The starting design is an antibody Fv that sits mainly against the helices of its target, the J domain of the co-chaperone HscB homolog from Colwellia psychrerythraea.

Target sequence: NYFQLFNIEVSFDVDLQQLSSSYQTLQKTVHPDKFAHASEQEQRIAVQKSAQINDAYQTLKNPLQRAEYILVQ

Starting design: VH: QVQLQQPGAELVKPGASVKMSCKASGYNFGLTTITWVKQRPGQGLEWIGDINLFLGTANYNEKFKSKATLTVDTSSSTAYMQLRSLTSEDSAVYYCARINLLPPDLSEVEIYWGQGTSVTVSS VL: DIVLTQSPVSLAVSLGQRATISCRASESLLLMGDNELYWYQQKPGQAPKLLIYRASNLDSGIPARFSGSGSRTDFTLTIHPVEADDVATYYCQQDRSTTSTFGGGTKLEIK

Predicted structure:
Amino acid sequence: NYFQLFNIEVSFDVDLQQLSSSYQTLQKTVHPDKFAHASEQEQRIAVQKSAQINDAYQTLKNPLQRAEYILVQ
Amino acid sequence: QVQLQQPGAELVKPGASVKMSCKASGYNFGLTTITWVKQRPGQGLEWIGDINLFLGTANYNEKFKSKATLTVDTSSSTAYMQLRSLTSEDSAVYYCARINLLPPDLSEVEIYWGQGTSVTVSS
Amino acid sequence: DIVLTQSPVSLAVSLGQRATISCRASESLLLMGDNELYWYQQKPGQAPKLLIYRASNLDSGIPARFSGSGSRTDFTLTIHPVEADDVATYYCQQDRSTTSTFGGGTKLEIK
């Protein structure tokens, strides 16, 4: 789930600074500059993962979307 | 608690294959990279490759692409390396290391090393 | 592949003096503002032990007499003062690329 992705506890209250820092850390691991010499397939996987990280971040960053996500889980 | 467990030794015949394990202690295994390193007696460290469990991808040193296969069993939190077509050049200690992709203190790194598996290829 | 060249291959240093080990990369190790260069100590029969991460940061539990410096392509590990426990081989490693590499190692001895 999105909380596991950022290694945080499931909660309606989230430390946004910690969430932002974890988001930036994960995005570094999939950053295009790191994959400059990687295969096209690995580059596509990295792009897909980057989008997944961003979607999770935008959901958990927003209190309403976060609450909706928890209630659907 | 021990973070990575590797078997201590493997004795194998030339031409055979060996599959060695690297068992991780149980917390967020999916947010790690498992790295494999070779060291021949009296020689330096050689990076073989890694598996990034977050990306689901493996990367190999070109030198080892035809020699090594890296896999993972997520249900047992165990990474594996298979070496094939063994020769005396493959006699070495093989280390695995676990890199935490999201350590509790994001300003630090968390890297844990296994104690190594000594592979001896005897003719 | 990014080639890491360590120098010297070996050195002998008197107790209490300074040891300086160089690692030069064939291309910049900068990734999003961090130099992805790591220093390891390895004693015979043991796994490598992390000393310095991202060029200049001391790993937890490592004595302050170890320090790292440098940027982009030129990096230095400094041990001052050298103690008997520091007899070991030291390696730099880059994790800038998806294909990581190690330097050739530097053996430190007490003279």

Binder residues are marked HC (heavy chain) or LC (light chain), and unmarked residues are the target's. Numbering is sequential along each chain. All structures and outcomes here are computed predictions, untested by experiment.

The heavy chain supplies mostly hydrophobic contacts. HC Phe54, HC Leu55 and HC Thr57 cover a patch around Val30, Ile45 and Lys49, while HC Leu102 and HC Leu106 lie against Ser22 and Thr25. The light chain supplies charge: LC Asp34 and LC Glu36 form salt bridges with Lys28, and LC Asp95 forms one with Lys34.

## HC 106 and LC 96

Do HC Leu106 to Ile and LC Arg96 to Tyr leave the target bound more firmly than the starting design does? No, about as firmly in the prediction, so neither is kept. The isoleucine still touches Ser21 and Thr25 but loses Ser22. The tyrosine trades arginine's hydrogen bond to the Asp33 backbone for packing on that residue and a backbone hydrogen bond to Lys34. Gains and losses may cancel.

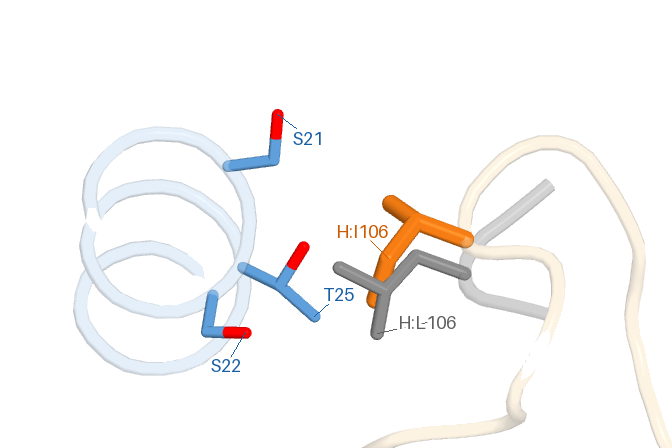
HC Leu106 to Ile beside Ser21, Ser22 and Thr25, with the old side chain gray, the new one orange and target residues blue. Each close-up shows one of several predicted models, with close polar atoms joined by dashes; the discussion ignores those that don't recur across predictions.

## HC 57 and LC 97

Is the binder improved by HC Thr57 to Arg with LC Ser97 to Gln? It appears not; predicted binding worsens sharply. The threonine rested on Ile45 and the serine grazed Lys34, but this variant cannot be placed reliably. A long, charged arginine may suit hydrophobic Ile45 poorly.

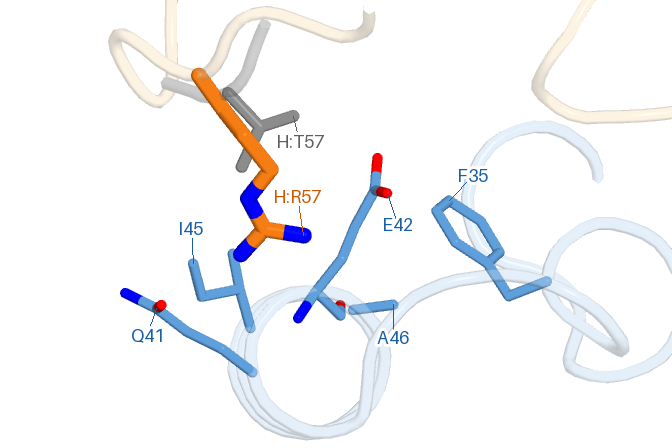
HC Thr57 to Arg, overlaid on the earlier pose near Phe35, Glu42 and Ile45.

## HC 57 and LC 95

Is HC Thr57 to Arg with LC Asp95 to Ser affinity-enhancing, reducing or neutral? Strongly reducing, the model predicts, again without a dependable pose. Serine cannot replace the salt bridge to Lys34, though the arginine shared with the previous variant could also be responsible.

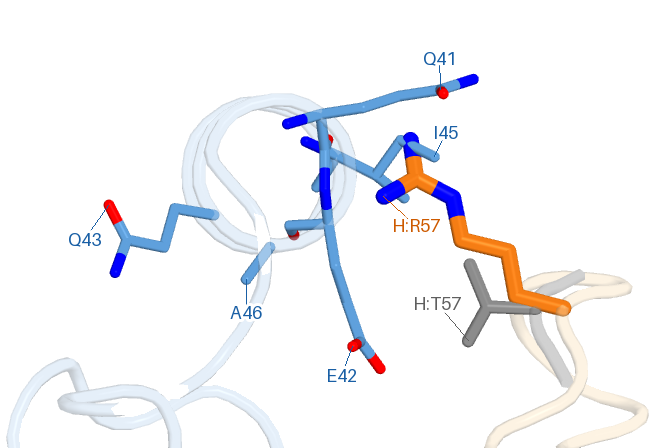
HC Thr57 to Arg, overlaid on the earlier pose near Gln41, Glu42 and Ile45.

## HC 108 and LC 97

Would HC Glu108 to Lys and LC Ser97 to Thr hold the target more firmly? Yes, by prediction, and this becomes the best design so far. HC 108 makes no lasting target contact with either charge, and the threonine only brushes Lys34, as the serine did. The contacts do not explain the gain.

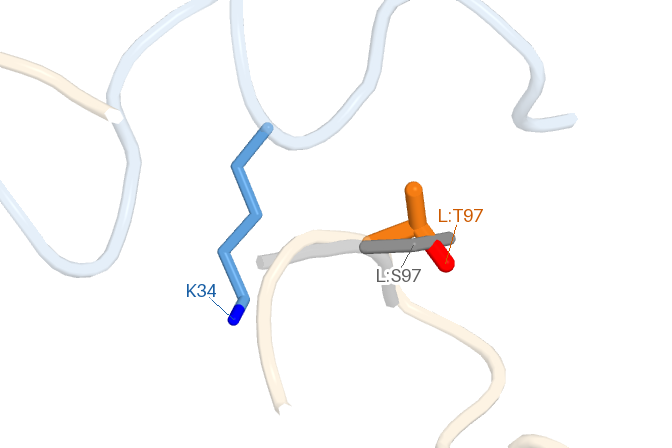
LC Ser97 to Thr beside Lys34.

## HC 28 and HC 101

Do HC Asn28 to Ser and HC Leu101 to Gln improve on that design? Apparently not; modelled binding worsens. The shorter serine loses asparagine's hydrogen bond to Asn7, while glutamine, like leucine, only skims Thr25 and Thr29. Elsewhere, HC Asn59 loses its hydrogen bond to Glu42, and HC Leu102 gains a backbone one to Asn7, perhaps too little compensation.

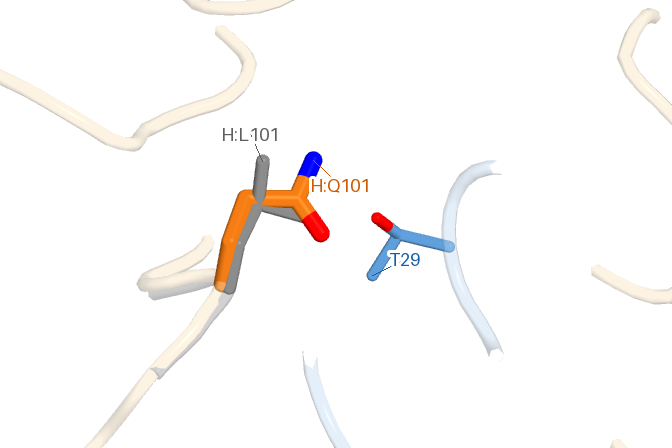
HC Leu101 to Gln beside Thr29.

## HC 102, LC 95 and LC 96

How would you categorise HC Leu102 to Thr, LC Asp95 to Gln and LC Arg96 to Tyr? Together they greatly reduce predicted affinity. The leucine nestled among Phe6, Ser22, Thr25 and Leu26, whereas the smaller, polar threonine finds no stable partner. The binder adopts a different pose, with both new LC residues making backbone hydrogen bonds to Arg44. Removing a hydrophobic anchor and the Lys34 salt bridge together probably undermines the original fit.

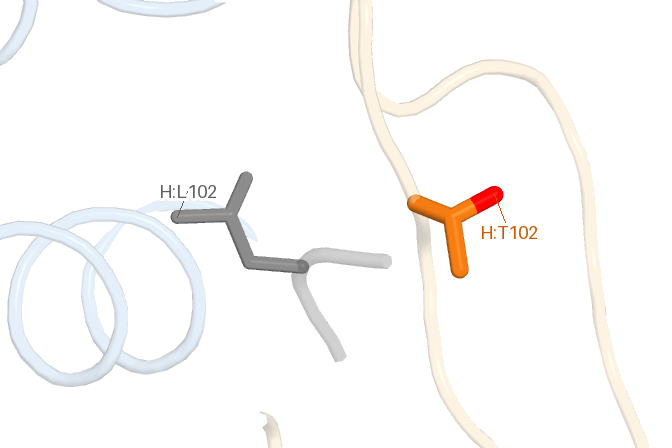
HC Leu102 to Thr, with the old binder overlaid on the new pose and no target residue close enough to draw.

## HC 31, HC 57 and LC 95

Is the target held more firmly after HC Leu31 to Gly, HC Thr57 to Asp and LC Asp95 to Glu? No, far less firmly in the model, and the pose is uncertain. Glycine removes a side chain that lightly touched Gln4, Leu5 and Leu26, and aspartate puts charge where threonine met Ile45. Glutamate stays negative, but its extra length may fit Lys34 badly.

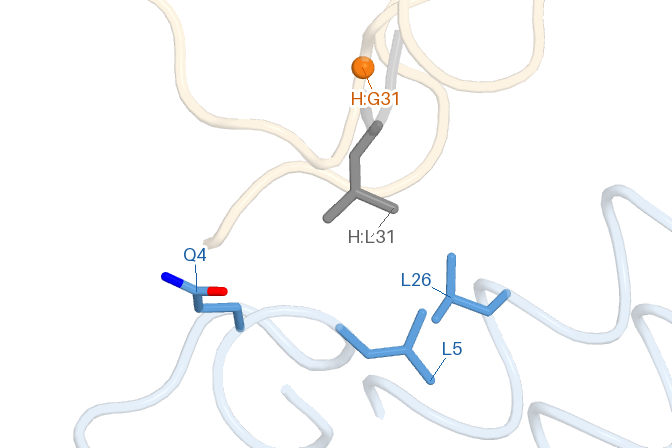
HC Leu31 to Gly, overlaid on the earlier pose near Gln4, Leu5 and Leu26.

## LC 95 and LC 97

Does the binder benefit from LC Asp95 to Trp and LC Thr97 to Asp? It seems not; expected binding falls steeply, and no clear pose emerges. Bulky, neutral tryptophan cannot form the salt bridge to Lys34, and an acid at LC 97, where threonine only grazed that lysine, seems no substitute.

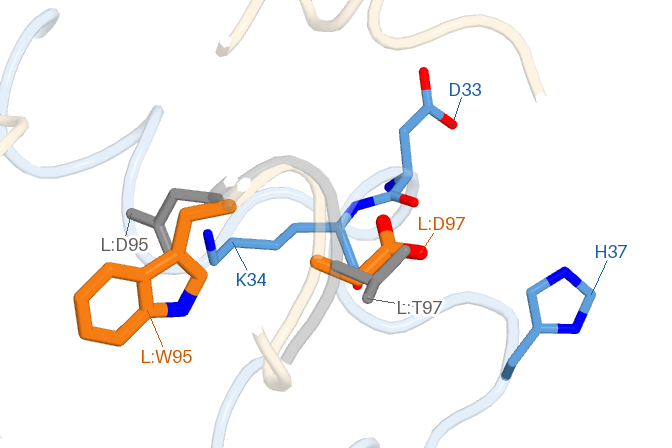
LC Asp95 to Trp and LC Thr97 to Asp, overlaid on the earlier pose near Asp33, Lys34 and His37.

## HC 30, HC 54 and LC 35

Do HC Gly30 to Ser, HC Phe54 to Leu and LC Asn35 to Asp enhance affinity, reduce it or leave it alone? They are predicted to enhance it, and all are carried forward. Phenylalanine contacted Leu5, Val30, Lys49 and Ile53, while leucine keeps only the packing against Lys49. The other two positions have no regular target partner before or after, though HC Leu31 now settles against Asn7. These contacts offer no clear reason for the gain.

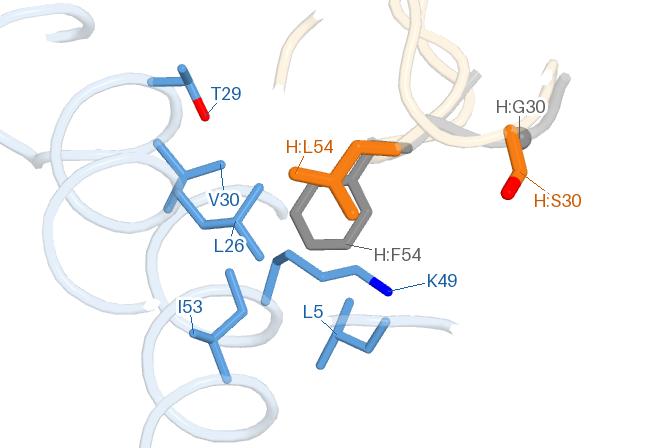
HC Phe54 to Leu and HC Gly30 to Ser, shown with Leu5, Val30, Lys49 and Ile53.

## HC 32 and HC 99

Might HC Thr32 to Val and HC Ile99 to Glu give a firmer hold than the best design so far? No, the computed hold is about the same, and the variant is set aside. Neither position engages the target consistently before or after, which may be why the polarity changes are tolerated.

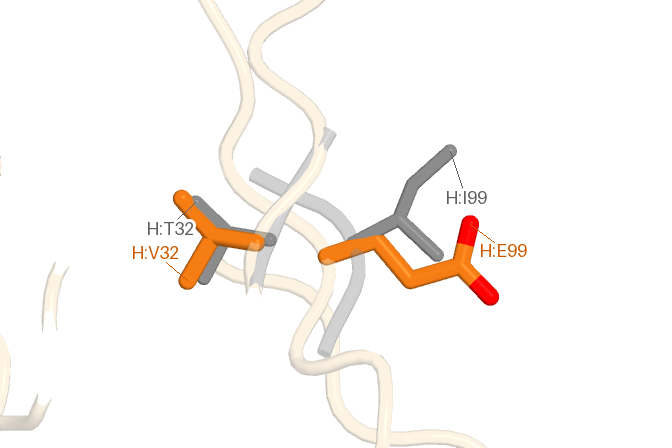
HC Thr32 to Val and HC Ile99 to Glu, with no target residue close enough to draw.

## HC 54 and LC 95

Is HC Leu54 to Met with LC Asp95 to Asn an improvement? It appears not; predicted binding is far weaker, with no trustworthy pose. Methionine remains hydrophobic where leucine met Lys49. Asparagine resembles aspartate in shape but is neutral, hinting that Lys34 needs the charge, although the two effects cannot be separated.

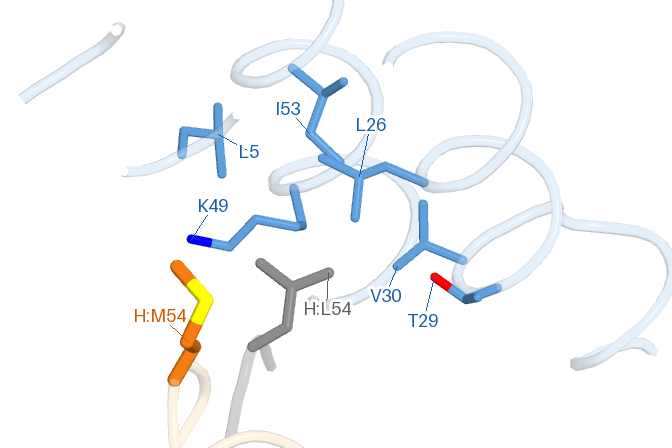
HC Leu54 to Met, overlaid on the earlier pose near Val30, Lys49 and Ile53.

## HC 31 and LC 96

Which way does affinity move with HC Leu31 to Tyr and LC Arg96 to Leu? Far down, in the prediction. Tyrosine exchanges leucine's Asn7 contact for packing on Leu5 and hydrogen bonds to the Gln4 and Leu5 backbone. LC 96 swaps its bond to Asp33 for a backbone bond to Lys34. Next door, LC Asp95 loses its salt bridge, which may outweigh the new contacts.

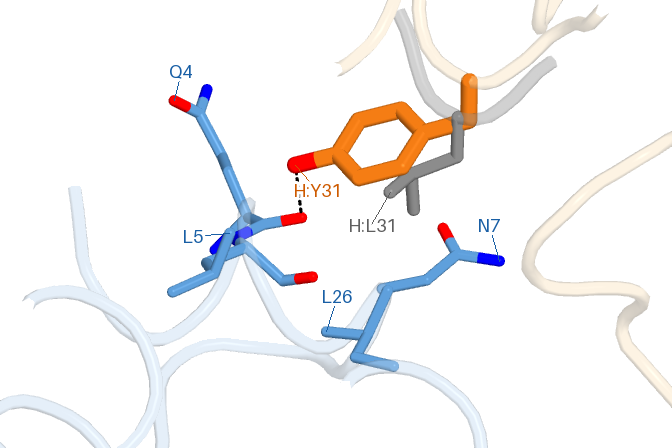
HC Leu31 to Tyr beside Gln4, Leu5 and Asn7.

## HC 54, HC 55 and HC 59

Does the grip tighten with HC Leu54 to Gly, HC Leu55 to Tyr and HC Asn59 to Arg? No, the modelled grip loosens greatly. Glycine gives up Lys49, and tyrosine keeps Lys49 but loses Val30, Phe35 and Ile45. Arginine brushes Lys34 where asparagine brushed Glu42. The pose shifts and HC Leu102 loses most of its packing, suggesting that this loop helps seat the whole heavy chain.

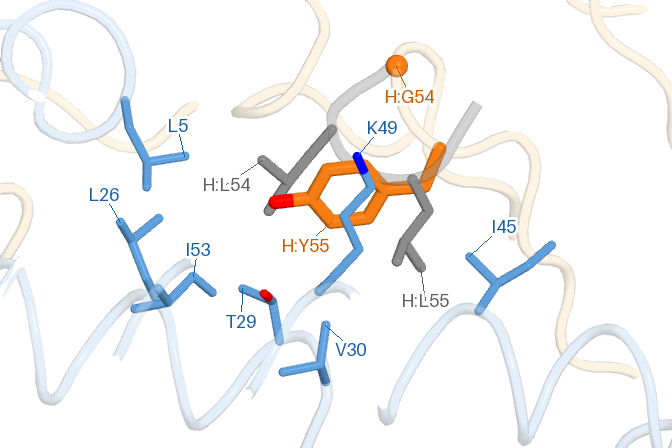
HC Leu55 to Tyr and HC Leu54 to Gly, shown with Val30, Ile45 and Lys49.

## HC 102 and LC 96

Is the design better with HC Leu102 to Ile and LC Arg96 to Trp? Seemingly not; computed binding is much worse. Isoleucine, branched nearer the backbone, keeps Thr25 and Leu26 and gains Asn7 but loses Phe6 and Ser22. Tryptophan lies against Asp33 instead of hydrogen-bonding to it, and LC Asp95 again loses its salt bridge. Either disruption could account for the drop.

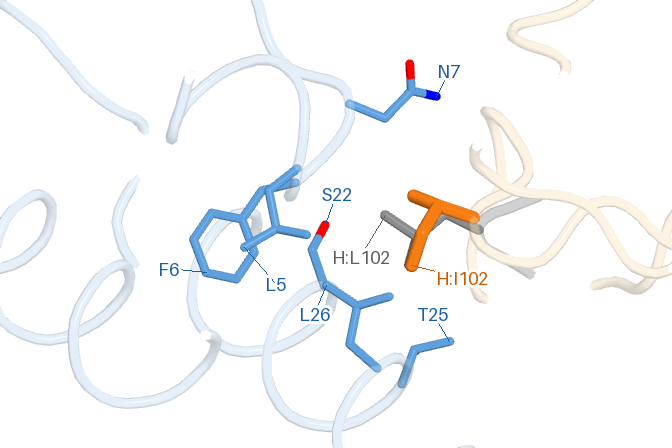
HC Leu102 to Ile among Phe6, Asn7, Ser22, Thr25 and Leu26.

## HC 33 and HC 99

Would you call HC Thr33 to Ile with HC Ile99 to Glu enhancing, reducing or neutral? Enhancing, for predicted affinity, so both join the best design so far. Neither position has a persistent target contact before or after, leaving the gain unexplained. The glutamate brought no benefit alongside HC Val32, so the isoleucine may matter, alone or in combination.

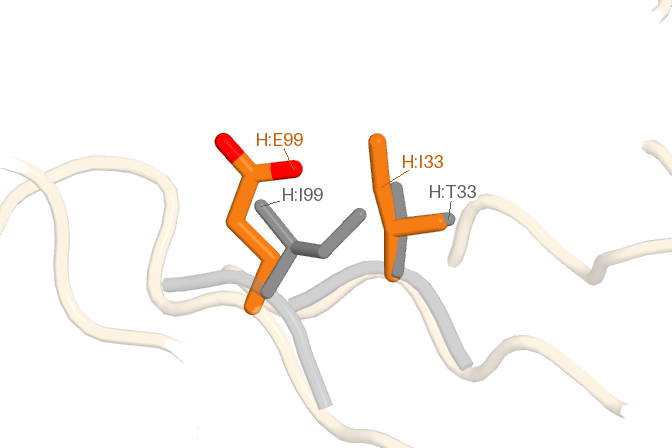
HC Thr33 to Ile and HC Ile99 to Glu, with no target residue close enough to draw.

## HC 32, HC 54 and LC 97

Do HC Thr32 to Val, HC Leu54 to Phe and LC Thr97 to Ser secure the target more firmly? No, about as firmly by prediction, and none is kept. Phenylalanine reaches beyond Lys49 to Leu5, Leu26, Val30 and Ile53, serine loses the backbone hydrogen bond that threonine now makes to Lys34, and HC 32 stays unengaged. Broader packing need not mean a better design.

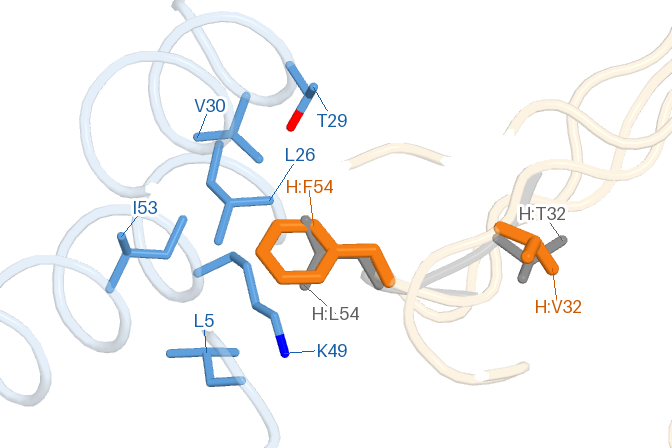
HC Leu54 to Phe and HC Thr32 to Val, shown with Leu5, Leu26, Val30, Lys49 and Ile53.

## What the target wants

The best design overall is predicted to bind far better than the start. It carries HC Gly30 to Ser, HC Thr33 to Ile, HC Phe54 to Leu, HC Ile99 to Glu, HC Glu108 to Lys, LC Asn35 to Asp and LC Ser97 to Thr.

Final design: VH: QVQLQQPGAELVKPGASVKMSCKASGYNFSLTIITWVKQRPGQGLEWIGDINLLLGTANYNEKFKSKATLTVDTSSSTAYMQLRSLTSEDSAVYYCARENLLPPDLSKVEIYWGQGTSVTVSS VL: DIVLTQSPVSLAVSLGQRATISCRASESLLLMGDDELYWYQQKPGQAPKLLIYRASNLDSGIPARFSGSGSRTDFTLTIHPVEADDVATYYCQQDRTTTSTFGGGTKLEIK

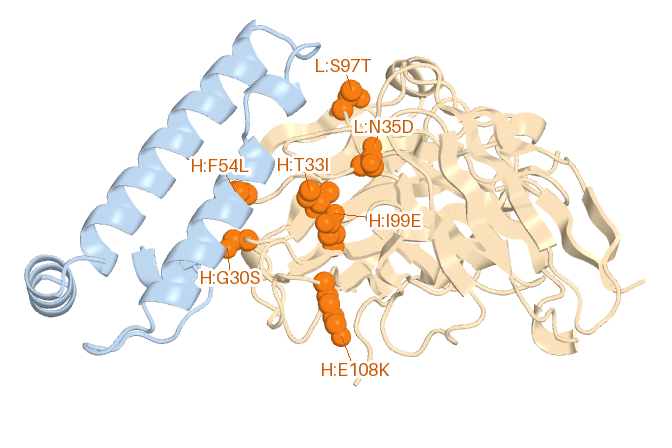
The final complex, with the target pale blue, the binder pale orange and side chains that differ from the start as orange spheres.

The predictions favor acids facing the target's lysines: LC Asp34 and LC Glu36 at Lys28, and especially LC Asp95 at Lys34. Every variant that replaces LC Asp95 or breaks its salt bridge fares far worse, although none tests it alone. They also favor leucines at HC 55 and HC 102 for the hydrophobic patches around Val30 and Leu26, a compact, uncharged HC 57 against Ile45, and leucine or phenylalanine at HC 54 against Lys49.

They argue against charge at HC 57, reshaping those leucine anchors, and changes at LC 96 that unsettle the neighboring salt bridge. The predicted gains come from variants that preserve this core and mostly alter residues with little direct target contact.